Target sequence, a bacterial virulence factor domain-containing protein: MAKVKVMYWKEIPVQVQAQDDGTLPVTVPLDARFQQGVDAIAMSDGSMGSDDYLMAWEWHEYGDVEEEARAAAEAVAARFNEGFPADFVSRIRRMENAGERDGTPGAVNHWLDEKQ

Starting minibinder, 94 residues: SGKFDLSKMSPEKKKKLGKKIEKQIDEIEIDEGVVTPEDKEEIKRVIREVLSPAGNEAKQRKLIELVDGASPAMEEQLPIPLKAFVRRLKASLQ

Predicted starting complex, target first:
Amino acid sequence: MAKVKVMYWKEIPVQVQAQDDGTLPVTVPLDARFQQGVDAIAMSDGSMGSDDYLMAWEWHEYGDVEEEARAAAEAVAARFNEGFPADFVSRIRRMENAGERDGTPGAVNHWLDEKQ
Amino acid sequence: SGKFDLSKMSPEKKKKLGKKIEKQIDEIEIDEGVVTPEDKEEIKRVIREVLSPAGNEAKQRKLIELVDGASPAMEEQLPIPLKAFVRRLKASLQ
């Protein structure tokens, strides 16, 4: 049983960490498109010209996974890599323009559950 | 241009940033071949110097050298907020 947490910049995930009791944590970065998305959104939402770019990095609990830490981290990373919308930058921009953006960790994780 | 300038960050925000980064450094598990207790303490000390009222370009360059000089294994363990901070400092000093 591994405890899993995810590093976000605002609502955008970038990295998974999992740990079994008494072991070193295992860290798995998400695909490059996620950090690229952070930089794109930070440029457009004004975060690059403010403190927000530096202040918005947060660990957020994902949950417990019935796997060893490496398998857990890889499985959760695969879930984000494969399931997070390819157009998430465009979605966030549209939500921002509509005043509907919730830029907090996990705010858009329900996108992982959308049927294609 | 939206160039980062640490001297314009308020003392309250500097304190918050420092506490955020130091907490995540404390959470790194010790691995003598990767990250030692001495590494953690040195990085935290230099962060405090950079973010203090006496912070200056020389202290900023010291932090950049510590992070840029990390082994690949150590670099993977360093907190993303620290690496982001160093990236902004490097851009601001060019």

The site on the target combines a helical stretch from D51 to M55, the preceding loop around M48, and strands bearing M7, Q15, W57 and W59. The binder's helix 1 lies against target D51, L54, M55 and W59, while helix 5 covers target W57, Y53 and M48. A binder loop reaches target L24 and P25. All structures and binding outcomes here are computed, not measured.

## Variant 1: Positions 24, 75, 81 and 84

Applied to the starting binder, Q24→L/E75→Y/P81→I/A84→I is predicted to be detrimental to binding. Binder L24 and I81 keep their predecessors' partners, target W59 and W57, and position 75 stays off the interface. Binder I84 adds packing against target Y53 and L54, so the contacts don't explain the loss. The starting design stays.

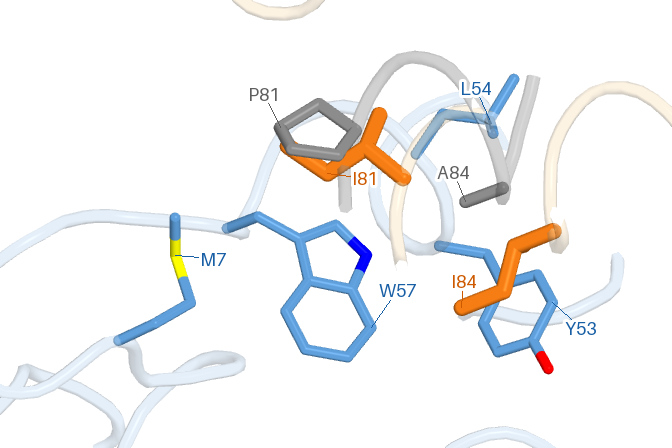
A84→I and P81→I beside target M7, Y53, L54 and W57, with old side chains gray, new ones orange and target residues blue. Only one of the repeated predictions is pictured each time, with dashes for its possible hydrogen bonds; only those that persist from model to model count as bonds in the text.

## Variant 2: Positions 20 and 29

The model suggests that K20→R/E29→Q leaves affinity higher than before. Binder K20 hydrogen bonds to the backbone of target W57, and arginine, with its broader set of donors, also engages that of M55. Binder Q29 trades a hydrogen bond to target Q19 for bonds to the backbone of L24 and P25. Either could help, and both mutations carry forward.

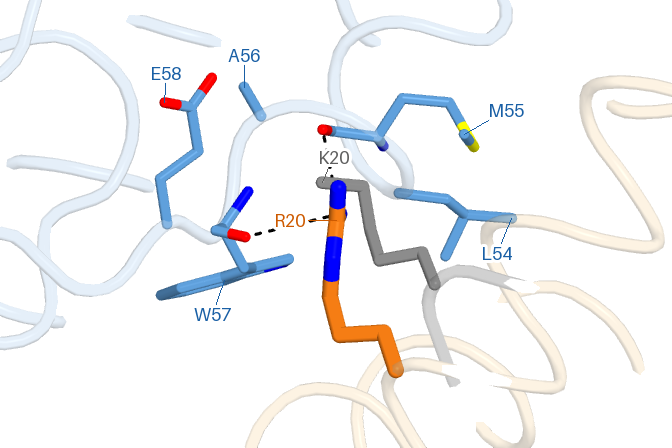
K20→R beside the target stretch from L54 to E58.

## Variant 3: Positions 24, 80, 84 and 88

Q24→D/I80→L/A84→Q/R88→F helps predicted binding. Binder D24 gains a hydrogen bond to target W59, and binder Q84 bonds to target Q35 and Y53 while still resting on W57. Binder F88 gives up arginine's backbone hydrogen bond but lays its ring against target M48, G49, Y53 and L54, a largely nonpolar patch. Binder L80 stays on target V14 and W57. All four are kept, though none can be credited alone.

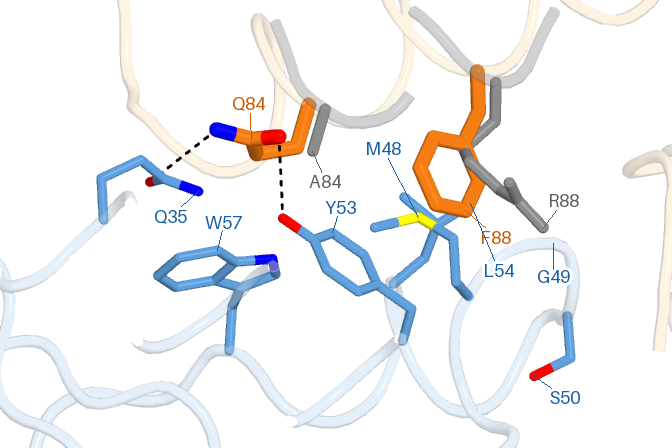
R88→F and A84→Q with target Q35, M48, G49, Y53, L54 and W57.

## Variant 4: Positions 13 and 87

Adding K13→Q/R87→F should make binding weaker. The salt bridge from binder K13 to target D51 becomes a hydrogen bond, and F87 loses arginine's salt bridge to target D39 and hydrogen bond to Y53. Removing positive charges opposite acidic residues is the likely cost, and neither mutation is kept.

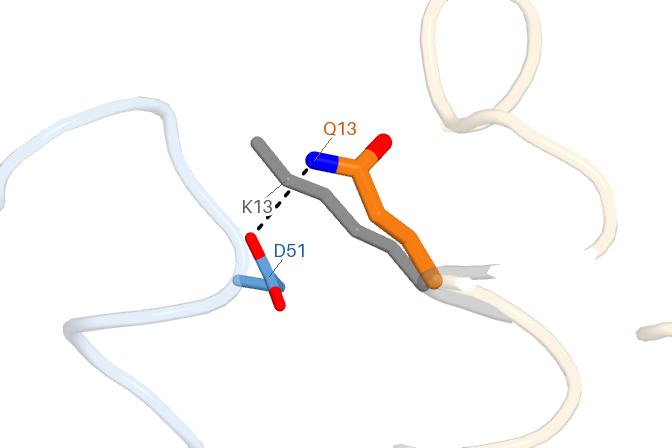
K13→Q beside target D51, with the old binder laid onto the new pose.

## Variant 5: Positions 27, 80, 81 and 84

Built from the best design so far, E27→N/L80→I/P81→L/Q84→P is the weaker binder in the model. Binder N27 loses the salt bridge to target K5, and P84 cannot make glutamine's hydrogen bonds to target Q35 and Y53. Proline may also strain helix 5 at this point. The set is dropped.

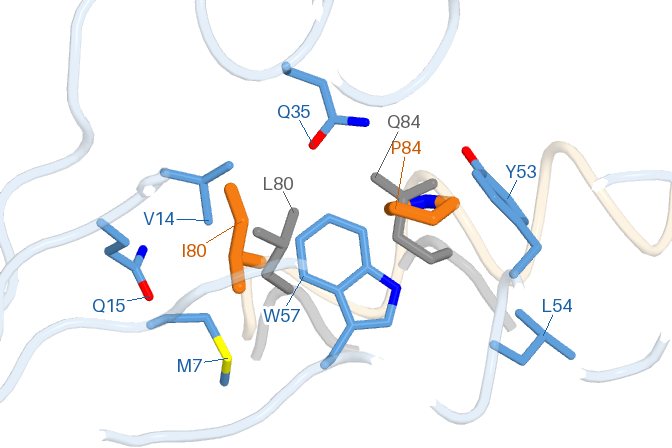
Q84→P and L80→I with target M7, V14, Q15, Q35, Y53 and W57.

## Variant 6: Positions 29 and 80

Q29→E/L80→Y is predicted to be strongly detrimental and is not kept. Binder position 29 still touches target L24, and Y80 retains target V14 and W57 while adding a hydrogen bond to Q35. These contacts don't account for the drop, though the ring may be a poor fit where leucine sits.

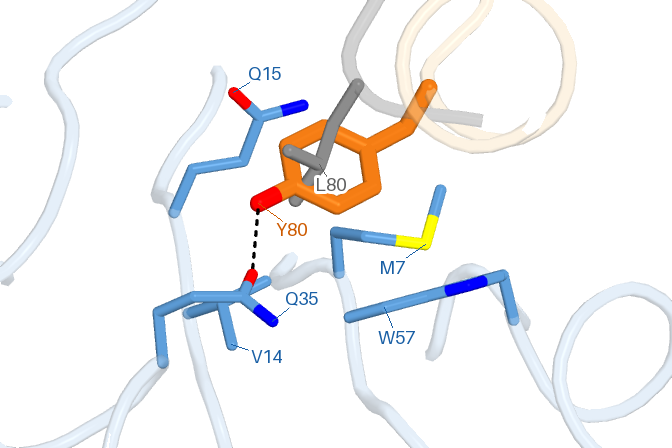
L80→Y among target M7, V14, Q15, Q35 and W57.

## Variant 7: Positions 16 and 17

The model suggests that K16→W/L17→Y lowers affinity. Both helix 1 aromatics lie against target M55, and Y17 also reaches target L54. However, binder R20 loses its hydrogen bond to the target M55 backbone, so the extra bulk may disturb neighboring contacts. Both are discarded.

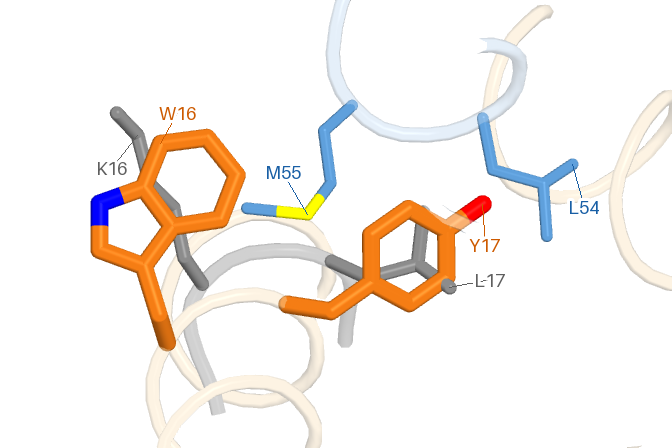
L17→Y and K16→W beside target L54 and M55.

## Variant 8: Positions 16 and 81

K16→E/P81→Q improves computed binding. The partners are unchanged: target M55 for binder E16, and target M7 and W57 for binder Q81. Elsewhere, binder F4 picks up target D51 and binder L80 picks up target Q15. Replacing proline might let helix 5 settle differently, but the contacts give no clear cause. Both mutations join the best design so far.

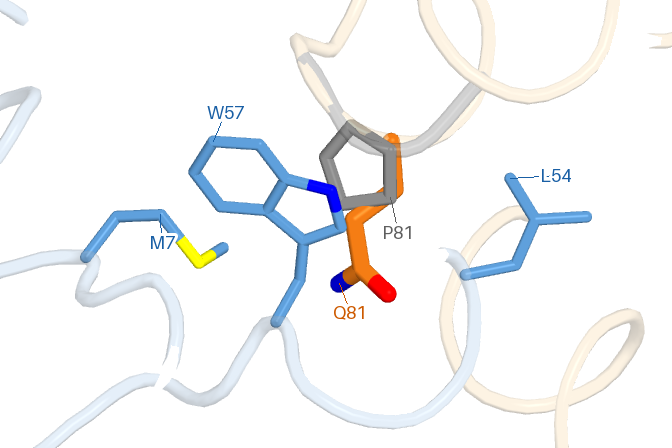
P81→Q with target M7, L54 and W57.

## Variant 9: Positions 3 and 80

Adding K3→T/L80→M is expected to make binding much weaker. Binder position 3 only grazes the target either way, but its neighbor F4 loses a backbone hydrogen bond to target G49 and contact with L54. Binder M80 also comes away from target W57. Either disturbance could matter, and the pair is dropped.

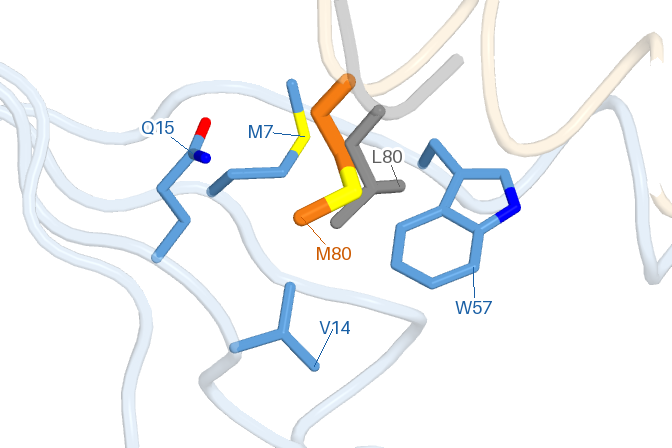
L80→M with target M7, V14, Q15 and W57.

## Variant 10: Positions 20, 27, 29 and 84

The R20→V/E27→W/Q29→Y/Q84→I variant is modelled as far weaker than the best design so far. Valine cannot replace arginine's hydrogen bonds to the target backbone at M55 and W57. The other mutations remove the salt bridge to target K5 and hydrogen bonds to target P25, Q35 and Y53. Much of the packing survives but apparently cannot compensate, so none is kept.

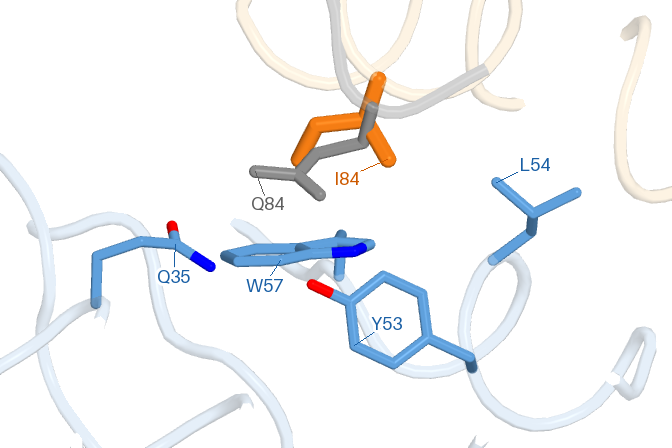
Q84→I beside target Q35, Y53, L54 and W57.

## Variant 11: Positions 4, 16, 27 and 87

F4→H/E16→F/E27→S/R87→F is predicted to be very harmful to binding. Binder H4 hydrogen bonds to target D51 but loses target L54 and the backbone pairing with G49. Binder S27 and F87 forfeit the salt bridges to target K5 and D39, while binder F16 stays on target M55. The blame can't be narrowed down, and the set is discarded.

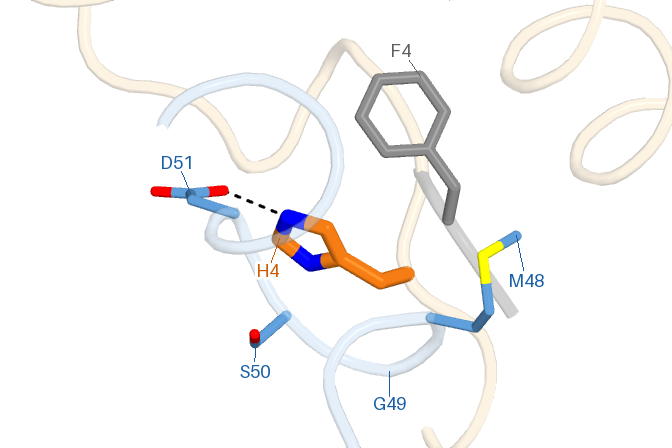
F4→H beside target M48, G49, S50 and D51, with the old binder laid onto the new pose.

## Variant 12: Positions 29 and 47

The model suggests that Q29→E/I47→A leaves affinity about where it was, and it is not adopted. Binder E29 still touches target L24 but loses the hydrogen bond to the P25 backbone. Binder position 47, in helix 2, has no stable target contact. This tolerance hints that L80→Y drives the loss in variant 6 and K20→R the gain in variant 2, although the backgrounds differ.

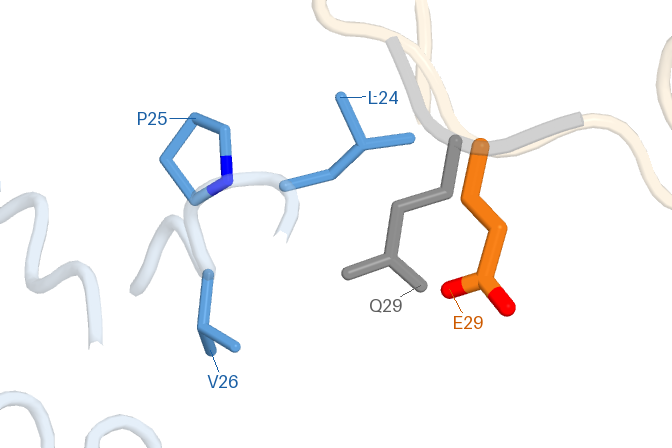
Q29→E beside target L24, P25 and V26.

## Variant 13: Positions 16 and 88

E16→F/F88→Y hurts predicted binding badly and is dropped. Binder F16 remains on target M55, Y88 loses touch with target G49, and binder K13 loses a salt bridge to target D52. The added hydroxyl may sit poorly against the target loop, but its effect can't be separated from that of F16.

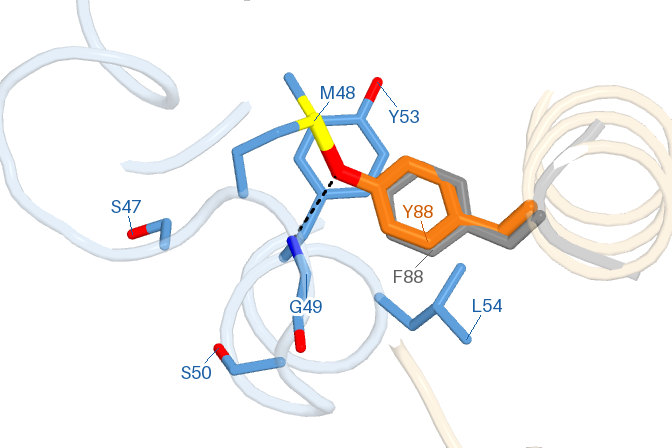
F88→Y with target S47, M48, G49, S50, Y53 and L54.

## Variant 14: Positions 85 and 88

Adding F85→V/F88→T is expected to weaken binding greatly. Binder V85 contacts target L54, but T88 keeps only target Y53, leaving M48, G49 and L54. Threonine is probably too small to cover this patch. Binder F4 and D24 also lose their hydrogen bonds to the target. Neither mutation is kept.

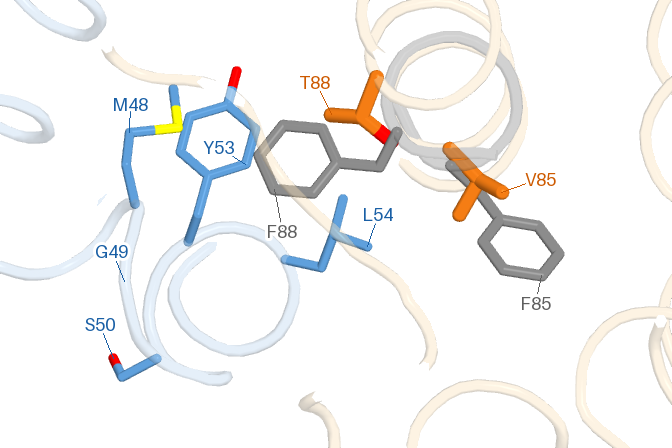
F88→T and F85→V with target M48, G49, S50, Y53 and L54.

## Variant 15: Positions 4 and 17

Made from the best design so far, F4→Y/L17→I is predicted to be much the weaker binder. Binder I17 gains firmer contact with target L54 and M55, but Y4 leaves target D51 and L54 and loses the backbone bond to G49. The hydroxyl may displace the binder's N-terminal loop. The pair is discarded.

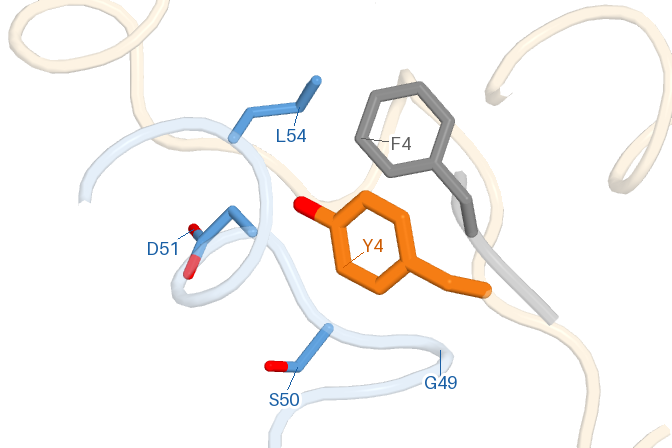
F4→Y beside target G49, S50, D51 and L54.

## Variant 16: Positions 64, 80, 84 and 88

I64→V/L80→I/Q84→A/F88→Q is predicted to be detrimental and is not kept. Binder A84 lacks the hydrogen bonds to target Q35 and Y53, Q88 no longer reaches target M48 or G49, and I80 loses target Q15. Binder position 64 is off the interface, so the thinner helix 5 contacts are the likelier cause.

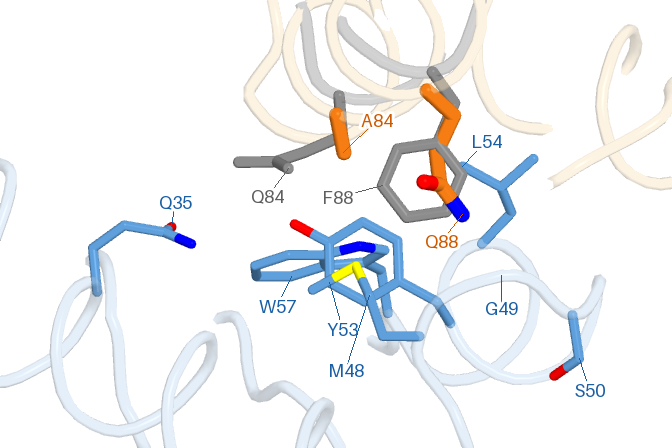
F88→Q and Q84→A with target Q35, M48, G49, Y53, L54 and W57.

## What the predictions favor

The best design overall is variant 8: SGKFDLSKMSPEKKKELGKRIEKDIDEIQIDEGVVTPEDKEEIKRVIREVLSPAGNEAKQRKLIELVDGASPAMEEQLPLQLKQFVRFLKASLQ

It carries K16→E/K20→R/Q24→D/E29→Q/I80→L/P81→Q/A84→Q/R88→F and is predicted to bind far better than the start, with a confidently modelled interface.

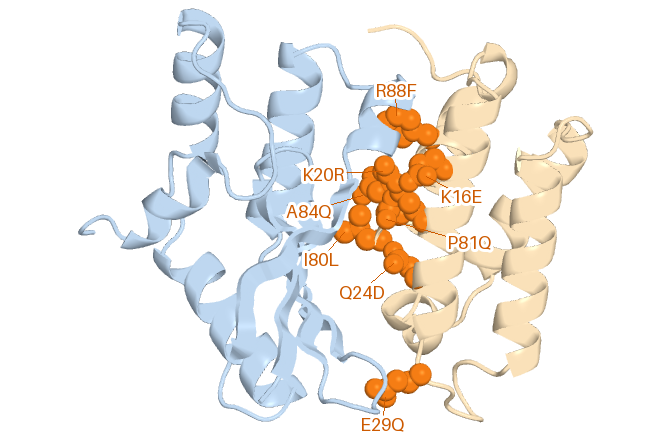
The final complex, with the target pale blue, the binder pale orange and side chains that differ from the start as orange spheres.

Every variant changes several residues, so preferences at single positions are inferences. The predictions favor closely fitted hydrophobic side chains on the binder: phenylalanine at 88 against target M48, G49, Y53 and L54, phenylalanine at 4 against target D51 and L54, and leucine at 80 against target V14, Q15 and W57.

Around these, they favor polar side chains with specific partners. Binder R20 bonds to the target backbone at M55 and W57, D24 to target W59, and Q84 to target Q35 and Y53. Charges are complementary, with binder K13 facing target D51 and D52, E27 facing target K5, and R87 facing target D39. Binder E16 and Q81 are favored as a pair, while position 29 appears to accept glutamine or glutamate.

The predictions argue against tyrosine at binder positions 4, 80 and 88, smaller polar residues at 88, and aromatics at 16. They also disfavor trading salt bridges or hydrogen bonds at 20, 27, 84 and 87 for hydrophobic bulk.